Researcher: The target is CdiI immunity protein domain-containing protein.

Target sequence: MKRPPNWFDLVKEIIKDFSDLDHQKRSFYGDEFFASSAAEMCAFALDDYTVDEWLETYYDKLPPRLRDDMTEFVEQAMELPGDSAYDTIEDCLYSPEWVKIRALATSLTEQLEHLPDPKES

Starting minibinder: PSESERELERVKEIGRALVEGVDDPEEAIREMLRAANKIRDLSEENLKTLRRVLLMTMKLYPEEFVKVGREMFEGMKEGPGKEILRKLLEKAEQ

The predicted pose of the binder on its target:
Amino acid sequence: MKRPPNWFDLVKEIIKDFSDLDHQKRSFYGDEFFASSAAEMCAFALDDYTVDEWLETYYDKLPPRLRDDMTEFVEQAMELPGDSAYDTIEDCLYSPEWVKIRALATSLTEQLEHLPDPKES
Amino acid sequence: PSESERELERVKEIGRALVEGVDDPEEAIREMLRAANKIRDLSEENLKTLRRVLLMTMKLYPEEFVKVGREMFEGMKEGPGKEILRKLLEKAEQ
Repeated sequence: MKRPPNWFDLVKEIIKDFSDLDHQKRSFYGDEFFASSAAEMCAFALDDYTVDEWLETYYDKLPPRLRDDMTEFVEQAMELPGDSAYDTIEDCLYSPEWVKIRALATSLTEQLEHLPDPKES
Repeated sequence: PSESERELERVKEIGRALVEGVDDPEEAIREMLRAANKIRDLSEENLKTLRRVLLMTMKLYPEEFVKVGREMFEGMKEGPGKEILRKLLEKAEQ
């Protein structure tokens, strides 16, 4: 049985996408073939067992601040309202919950950039 | 559910197995692409799901996905699965 070889890279990419307002603007307006809504970003992180499963698998190998902030990220992502909670894309992007999760994701991107893949440590 | 919807559920099931880990990722990806090839018609929401799962699979297993995808591409019928695979193989070349 083989775990995915690029799991950590995908986790980092997902978190970076949550930090990136410009990416979110392009994606939520749906101008590209692989564009995603807010709900689809959350599904990619959680329903596809990507970020939350990675965190569970490597939890004990992560620095304490990182594991706490990753746990908070998963909790915040689970609590984001569905797309129908917002009247416009702008209301979603500048909502308190999206401002908050972007700030957390920005911090996580910095913490993850210097971390060796825990699979190899 | 329609036949295309059943095949999408098969694609999703294989995607979950690939995240958890499988003995033979190439065969799992082959089965996923066979299911995707049978999809003819989906709602907009289900089409986005198909795109997401295939993209995730390439990101998780880039070497296996590109190898199997190149092997299968020319034999696939025109449809959503082939269109997505074309886009993903183009991305992989960049």

Modeller: All structures and outcomes here come from computation, not experiment.

Researcher: What happens to affinity when p.Lys48His and p.Ile84Met are introduced into the binder?

Modeller: Predicted affinity falls. In helix 3, His48 adds a hydrogen bond to target Glu40, but in helix 5, Met84 keeps target Phe33 and loses Phe34. Hydrogen bonds to the target's N-terminus also disappear. Neither edit can be blamed alone, and the starting sequence remains the working design.

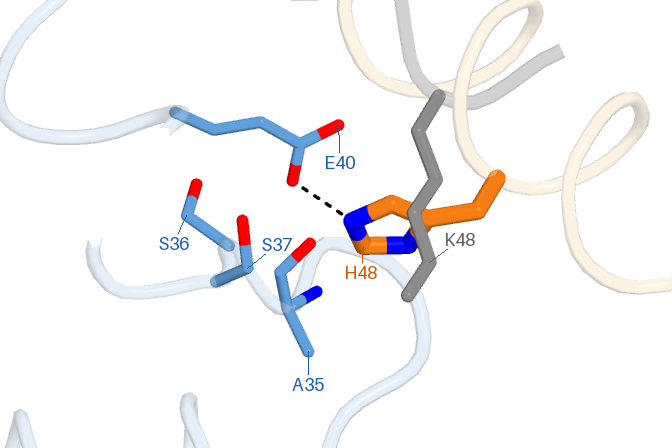
The p.Lys48His edit near target Ser37 and Glu40, with the old side chain gray, the new orange and target residues blue. Throughout, dashed lines are the polar contacts of just the one model drawn; the text goes by what most predictions agree on, which may be fewer bonds.

Researcher: Could p.Leu88His cost the binder some of its grip?

Modeller: Yes, the predicted grip loosens sharply. Leu88 in helix 5 rests against target Phe34, and the variant cannot be placed reliably. Polar histidine probably suits that oily ring poorly.

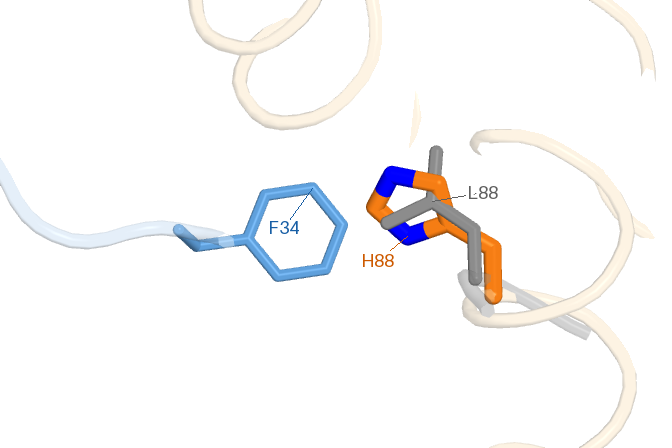
The p.Leu88His edit, overlaid on the earlier pose, beside target Phe34.

Researcher: Does p.Tyr61Thr make this a weaker binder?

Modeller: Yes, it is predicted to be weaker. The binder's loop residue Tyr61 hydrogen-bonds to the backbone of target Lys2 and lies against Pro4 and Pro5. Threonine, apparently too short, makes no lasting contact.

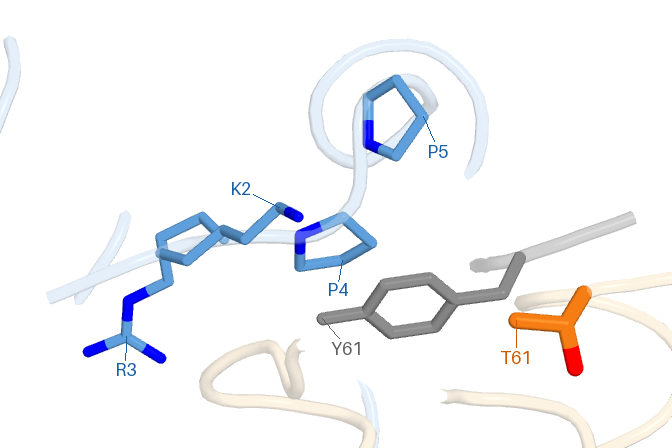
The p.Tyr61Thr edit near target Lys2, Pro4 and Pro5.

Researcher: How does affinity respond to p.Arg51Tyr?

Modeller: Computed affinity falls steeply. Arg51 in helix 3 lies along target Phe33 and Phe34 and hydrogen-bonds to the Phe33 backbone. The variant has no dependable pose; a rigid ring may be unable to follow arginine's path.

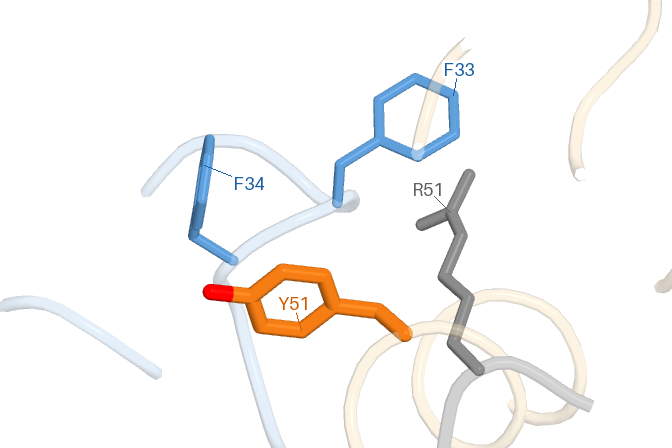
The p.Arg51Tyr edit beside target Phe33 and Phe34.

Researcher: Could p.Met56Gln with p.Leu88Gln loosen the grip?

Modeller: Yes, the modelled grip loosens greatly. Met56 in helix 3 touches target Phe44 and Asp48, while binder Leu88 meets target Phe34. No clear binding position emerges. Polarity at 88 may again hurt, but this design cannot separate the edits.

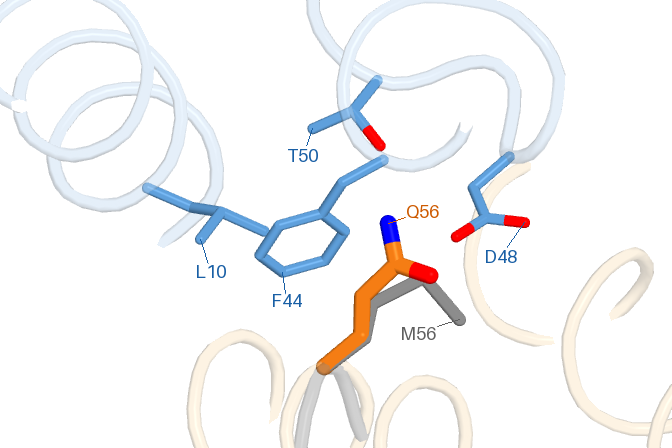
The p.Met56Gln edit, overlaid on the earlier pose, near target Phe44 and Asp48.

Researcher: Is the binder weaker with p.Lys59Trp?

Modeller: Yes, weaker in the prediction. Lys59 in helix 3 touches target Leu10 and forms a salt bridge with Glu13. Tryptophan still touches Glu13 and makes a backbone hydrogen bond to target Asn6, but that seemingly cannot replace the charge pair and Leu10 contact.

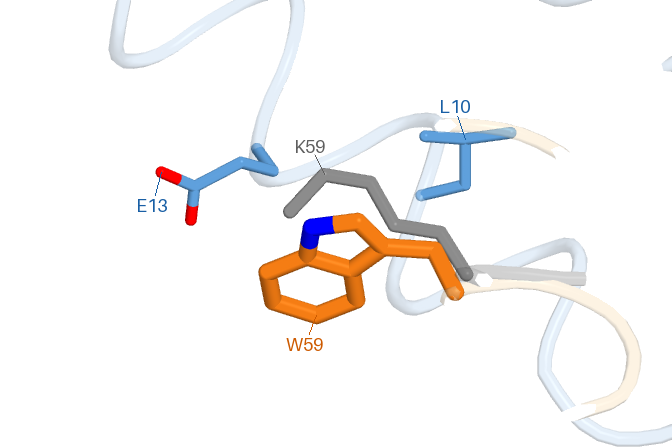
The p.Lys59Trp edit near target Leu10 and Glu13.

Researcher: What does p.Leu55Phe do to affinity?

Modeller: Predicted affinity rises. Leu55 in helix 3 touches target Phe34, whereas phenylalanine also reaches Phe44, plausibly filling the space between those rings. Binder Val19 gains contact with target Asp48, although hydrogen bonds to the target's N-terminus are lost. This becomes the working design.

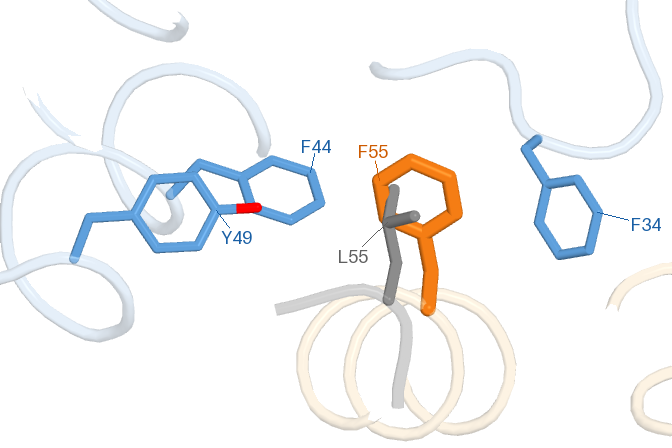
The p.Leu55Phe edit with target Phe34, Phe44 and Tyr49.

Researcher: Might p.Met56Lys cost it some grip?

Modeller: Yes, the expected grip is far looser. In the working design, Met56 touches target Asp48. Lysine might seem a natural partner for that acid, yet the variant finds no convincing pose. Burying a charge near the target's aromatic rings may be too costly.

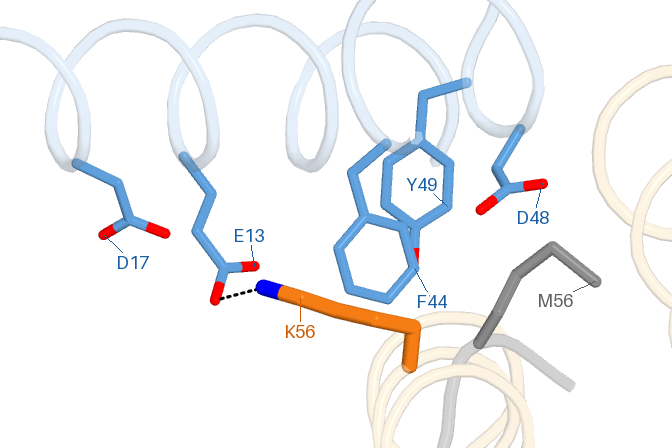
The p.Met56Lys edit near target Phe44, Asp48 and Tyr49.

Researcher: Can you tell me whether p.Glu20Asp with p.Met56Gly weakens binding?

Modeller: Yes, predicted binding is much weaker, and the placement is uncertain. Glu20 in helix 1 touches target Met1 and sits near the like-charged Glu53. Aspartate keeps that negative charge, while glycine removes the side chain meeting target Asp48 and may destabilize helix 3. Either could contribute.

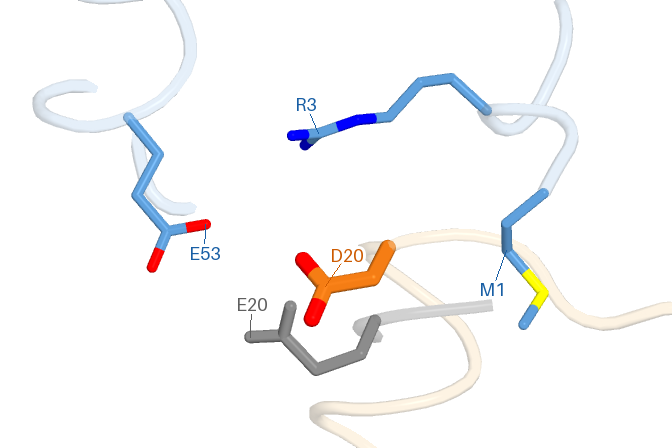
The p.Glu20Asp edit near target Met1, Arg3 and Glu53.

Researcher: What happens to affinity with p.Phe55Tyr and p.Lys87Trp?

Modeller: Modelled affinity falls. Binder Tyr55 keeps target Phe34 and Phe44 and adds a hydrogen bond to Glu13. Trp87 in helix 5 meets target Phe33 and Phe34, as lysine does. However, binder Ile84 and Lys91 lose Phe34, so the added bulk may disturb neighboring packing. Neither edit is kept.

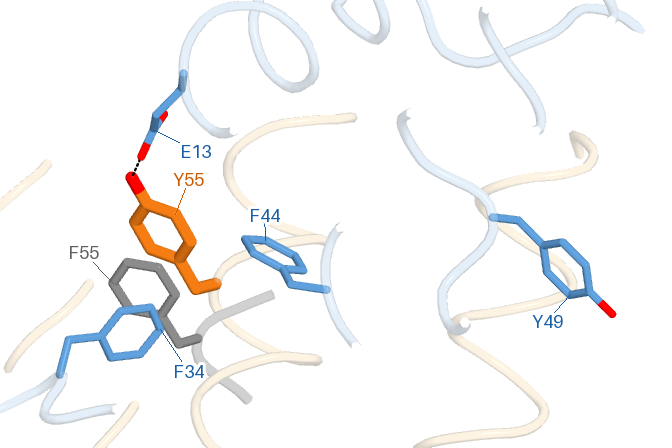
The p.Phe55Tyr edit with target Glu13, Phe34 and Phe44.

Researcher: Could p.Lys59Met loosen the binder's hold?

Modeller: Yes, the predicted hold loosens markedly, leaving no trustworthy pose. Methionine resembles lysine's greasy stem, which touches target Leu10, but cannot form the salt bridge to Glu13. That suggests the charge matters.

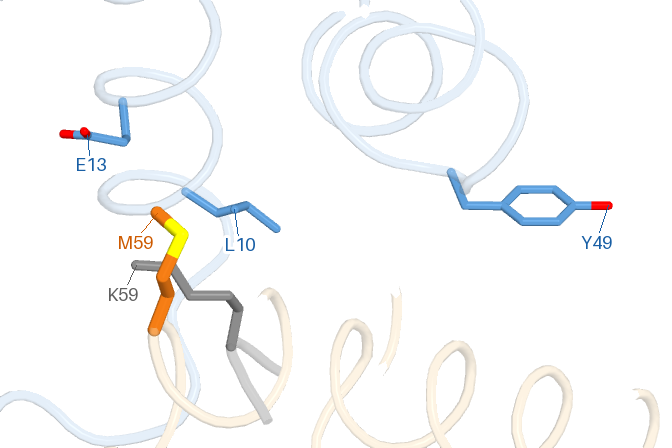
The p.Lys59Met edit near target Leu10, Glu13 and Tyr49.

Researcher: Do p.Val19Asn and p.Phe55Trp make a weaker binder?

Modeller: Yes, a far weaker one by prediction. Val19 in helix 1 rests against target Asp48, whereas asparagine only grazes Arg3, Asp47 and Asp48. Binder Trp55 keeps target Phe34 but loses Phe44. Tryptophan may be too large, though the edits' separate effects are unknown.

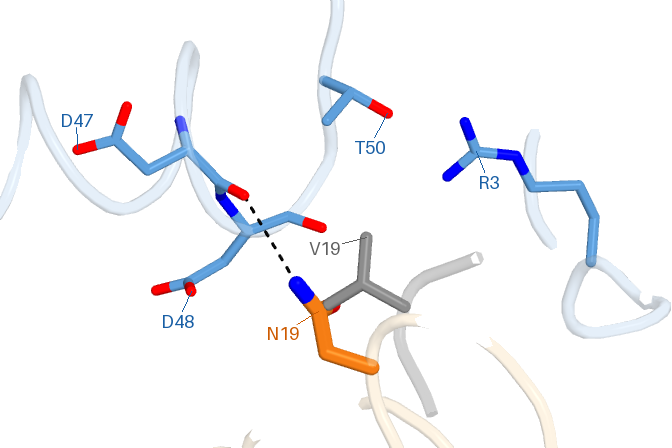
The p.Val19Asn edit near target Arg3, Asp47 and Asp48.

Researcher: Where does affinity go with p.Lys48Tyr and p.Ile84Val?

Modeller: Computed affinity drops heavily. Binder Lys48 touches target Glu40, and binder Ile84 spans target Phe33 and Phe34. The edits remove a positive charge beside an acid and shorten a hydrophobic side chain. Without a reliable pose, the cause stays open.

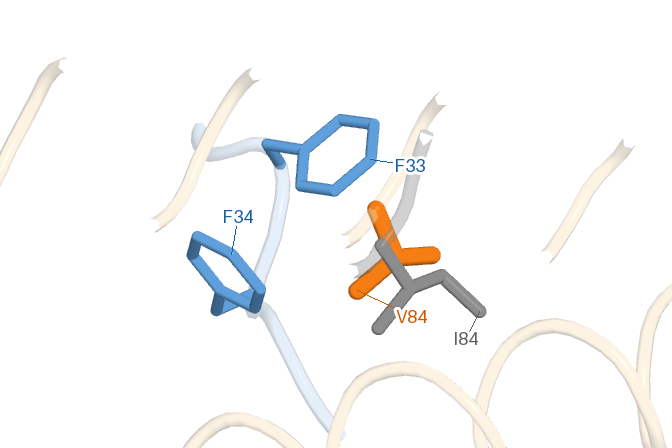
The p.Ile84Val edit beside target Phe33 and Phe34.

Researcher: Would p.Lys59Asn cost any grip?

Modeller: Yes, a great deal of predicted grip. Asparagine keeps the backbone hydrogen bond to target Asn6 but loses Leu10 and the Glu13 salt bridge, and binder Phe55 slips off target Phe44. Position 59 appears to need both reach and positive charge.

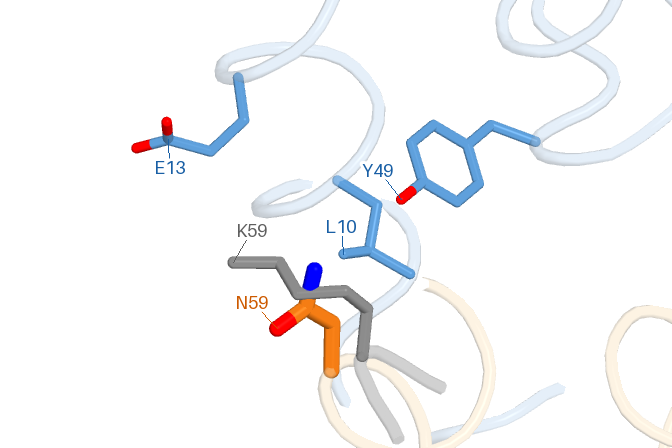
The p.Lys59Asn edit near target Leu10 and Glu13.

Researcher: I wonder whether p.Arg51His weakens the binder.

Modeller: Yes, it is expected to be much weaker, and its position on the target is unresolved. In the working design, Arg51 lies across target Phe33 and Phe34. Histidine, like tyrosine, probably cannot imitate that long, flexible, charged side chain.

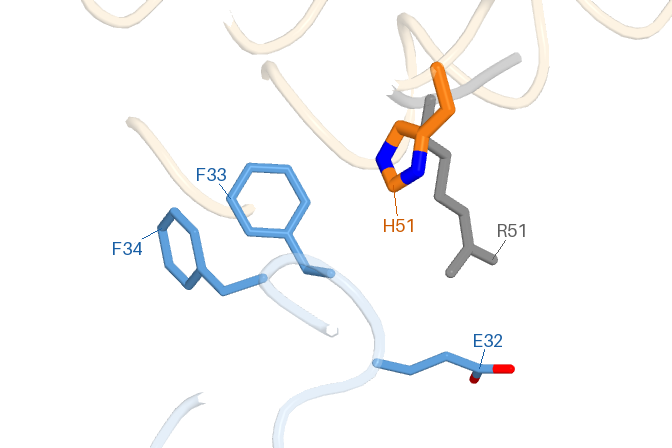
The p.Arg51His edit near target Glu32, Phe33 and Phe34.

Researcher: What happens to affinity when p.Glu20Arg and p.Met56Ser are introduced?

Modeller: Predicted affinity rises substantially, and both edits join the working design. Binder Arg20 replaces a like-charge pairing with a salt bridge to target Glu53, though it also lies against the target's positive Arg3. Binder Ser56 touches target Phe44 and Tyr49 as well as Asp48. Binder Val19, Arg52 and Leu60 gain contacts with target Thr50, Asp48 and Tyr49, respectively. Charge reversal and a closer fit around the small serine may both help, but neither edit appears alone.

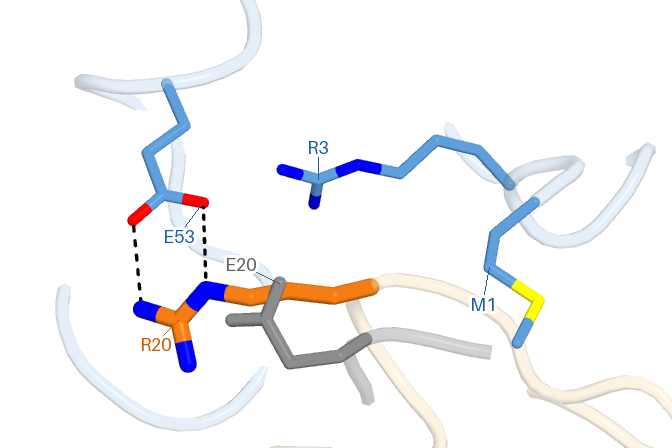
The p.Glu20Arg edit near target Met1, Arg3 and Glu53.

Researcher: Which design is best overall?

Modeller: The one carrying p.Glu20Arg, p.Leu55Phe and p.Met56Ser. It is predicted to bind far better than the starting design, with a confidently modelled interface.

Final sequence: PSESERELERVKEIGRALVRGVDDPEEAIREMLRAANKIRDLSEENLKTLRRVLFSTMKLYPEEFVKVGREMFEGMKEGPGKEILRKLLEKAEQ

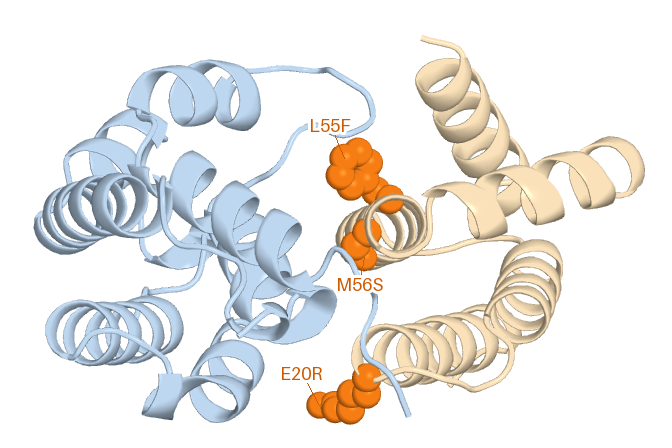
The whole final complex, with the target pale blue, the binder pale orange and side chains differing from the start as orange spheres.

Researcher: What does this target want from a binder?

Modeller: The predictions favor close packing around the target's Phe33, Phe34 and Phe44, supplied by binder helices 3 and 5. That means phenylalanine at 55, a long arginine at 51 and hydrophobic leucine at 88, with Ile84 and Lys87 alongside. Binder Val19 and Leu60 cover target Tyr49, and tyrosine at 61 reaches target Pro4.

They also favor positive side chains facing the target's acids: binder Lys59 with Glu13, Arg52 with Asp48 and Arg20 with Glu53. The evidence is firmest for Lys59, since Arg52 is never varied and Arg20 is favored only together with a small serine at 56.

The predictions argue against removing the charge at 59, placing a ring at 51, shortening 61, making 88 polar or putting lysine at 56. Rings larger than phenylalanine at 55 also look unpromising, although they appear only alongside other edits.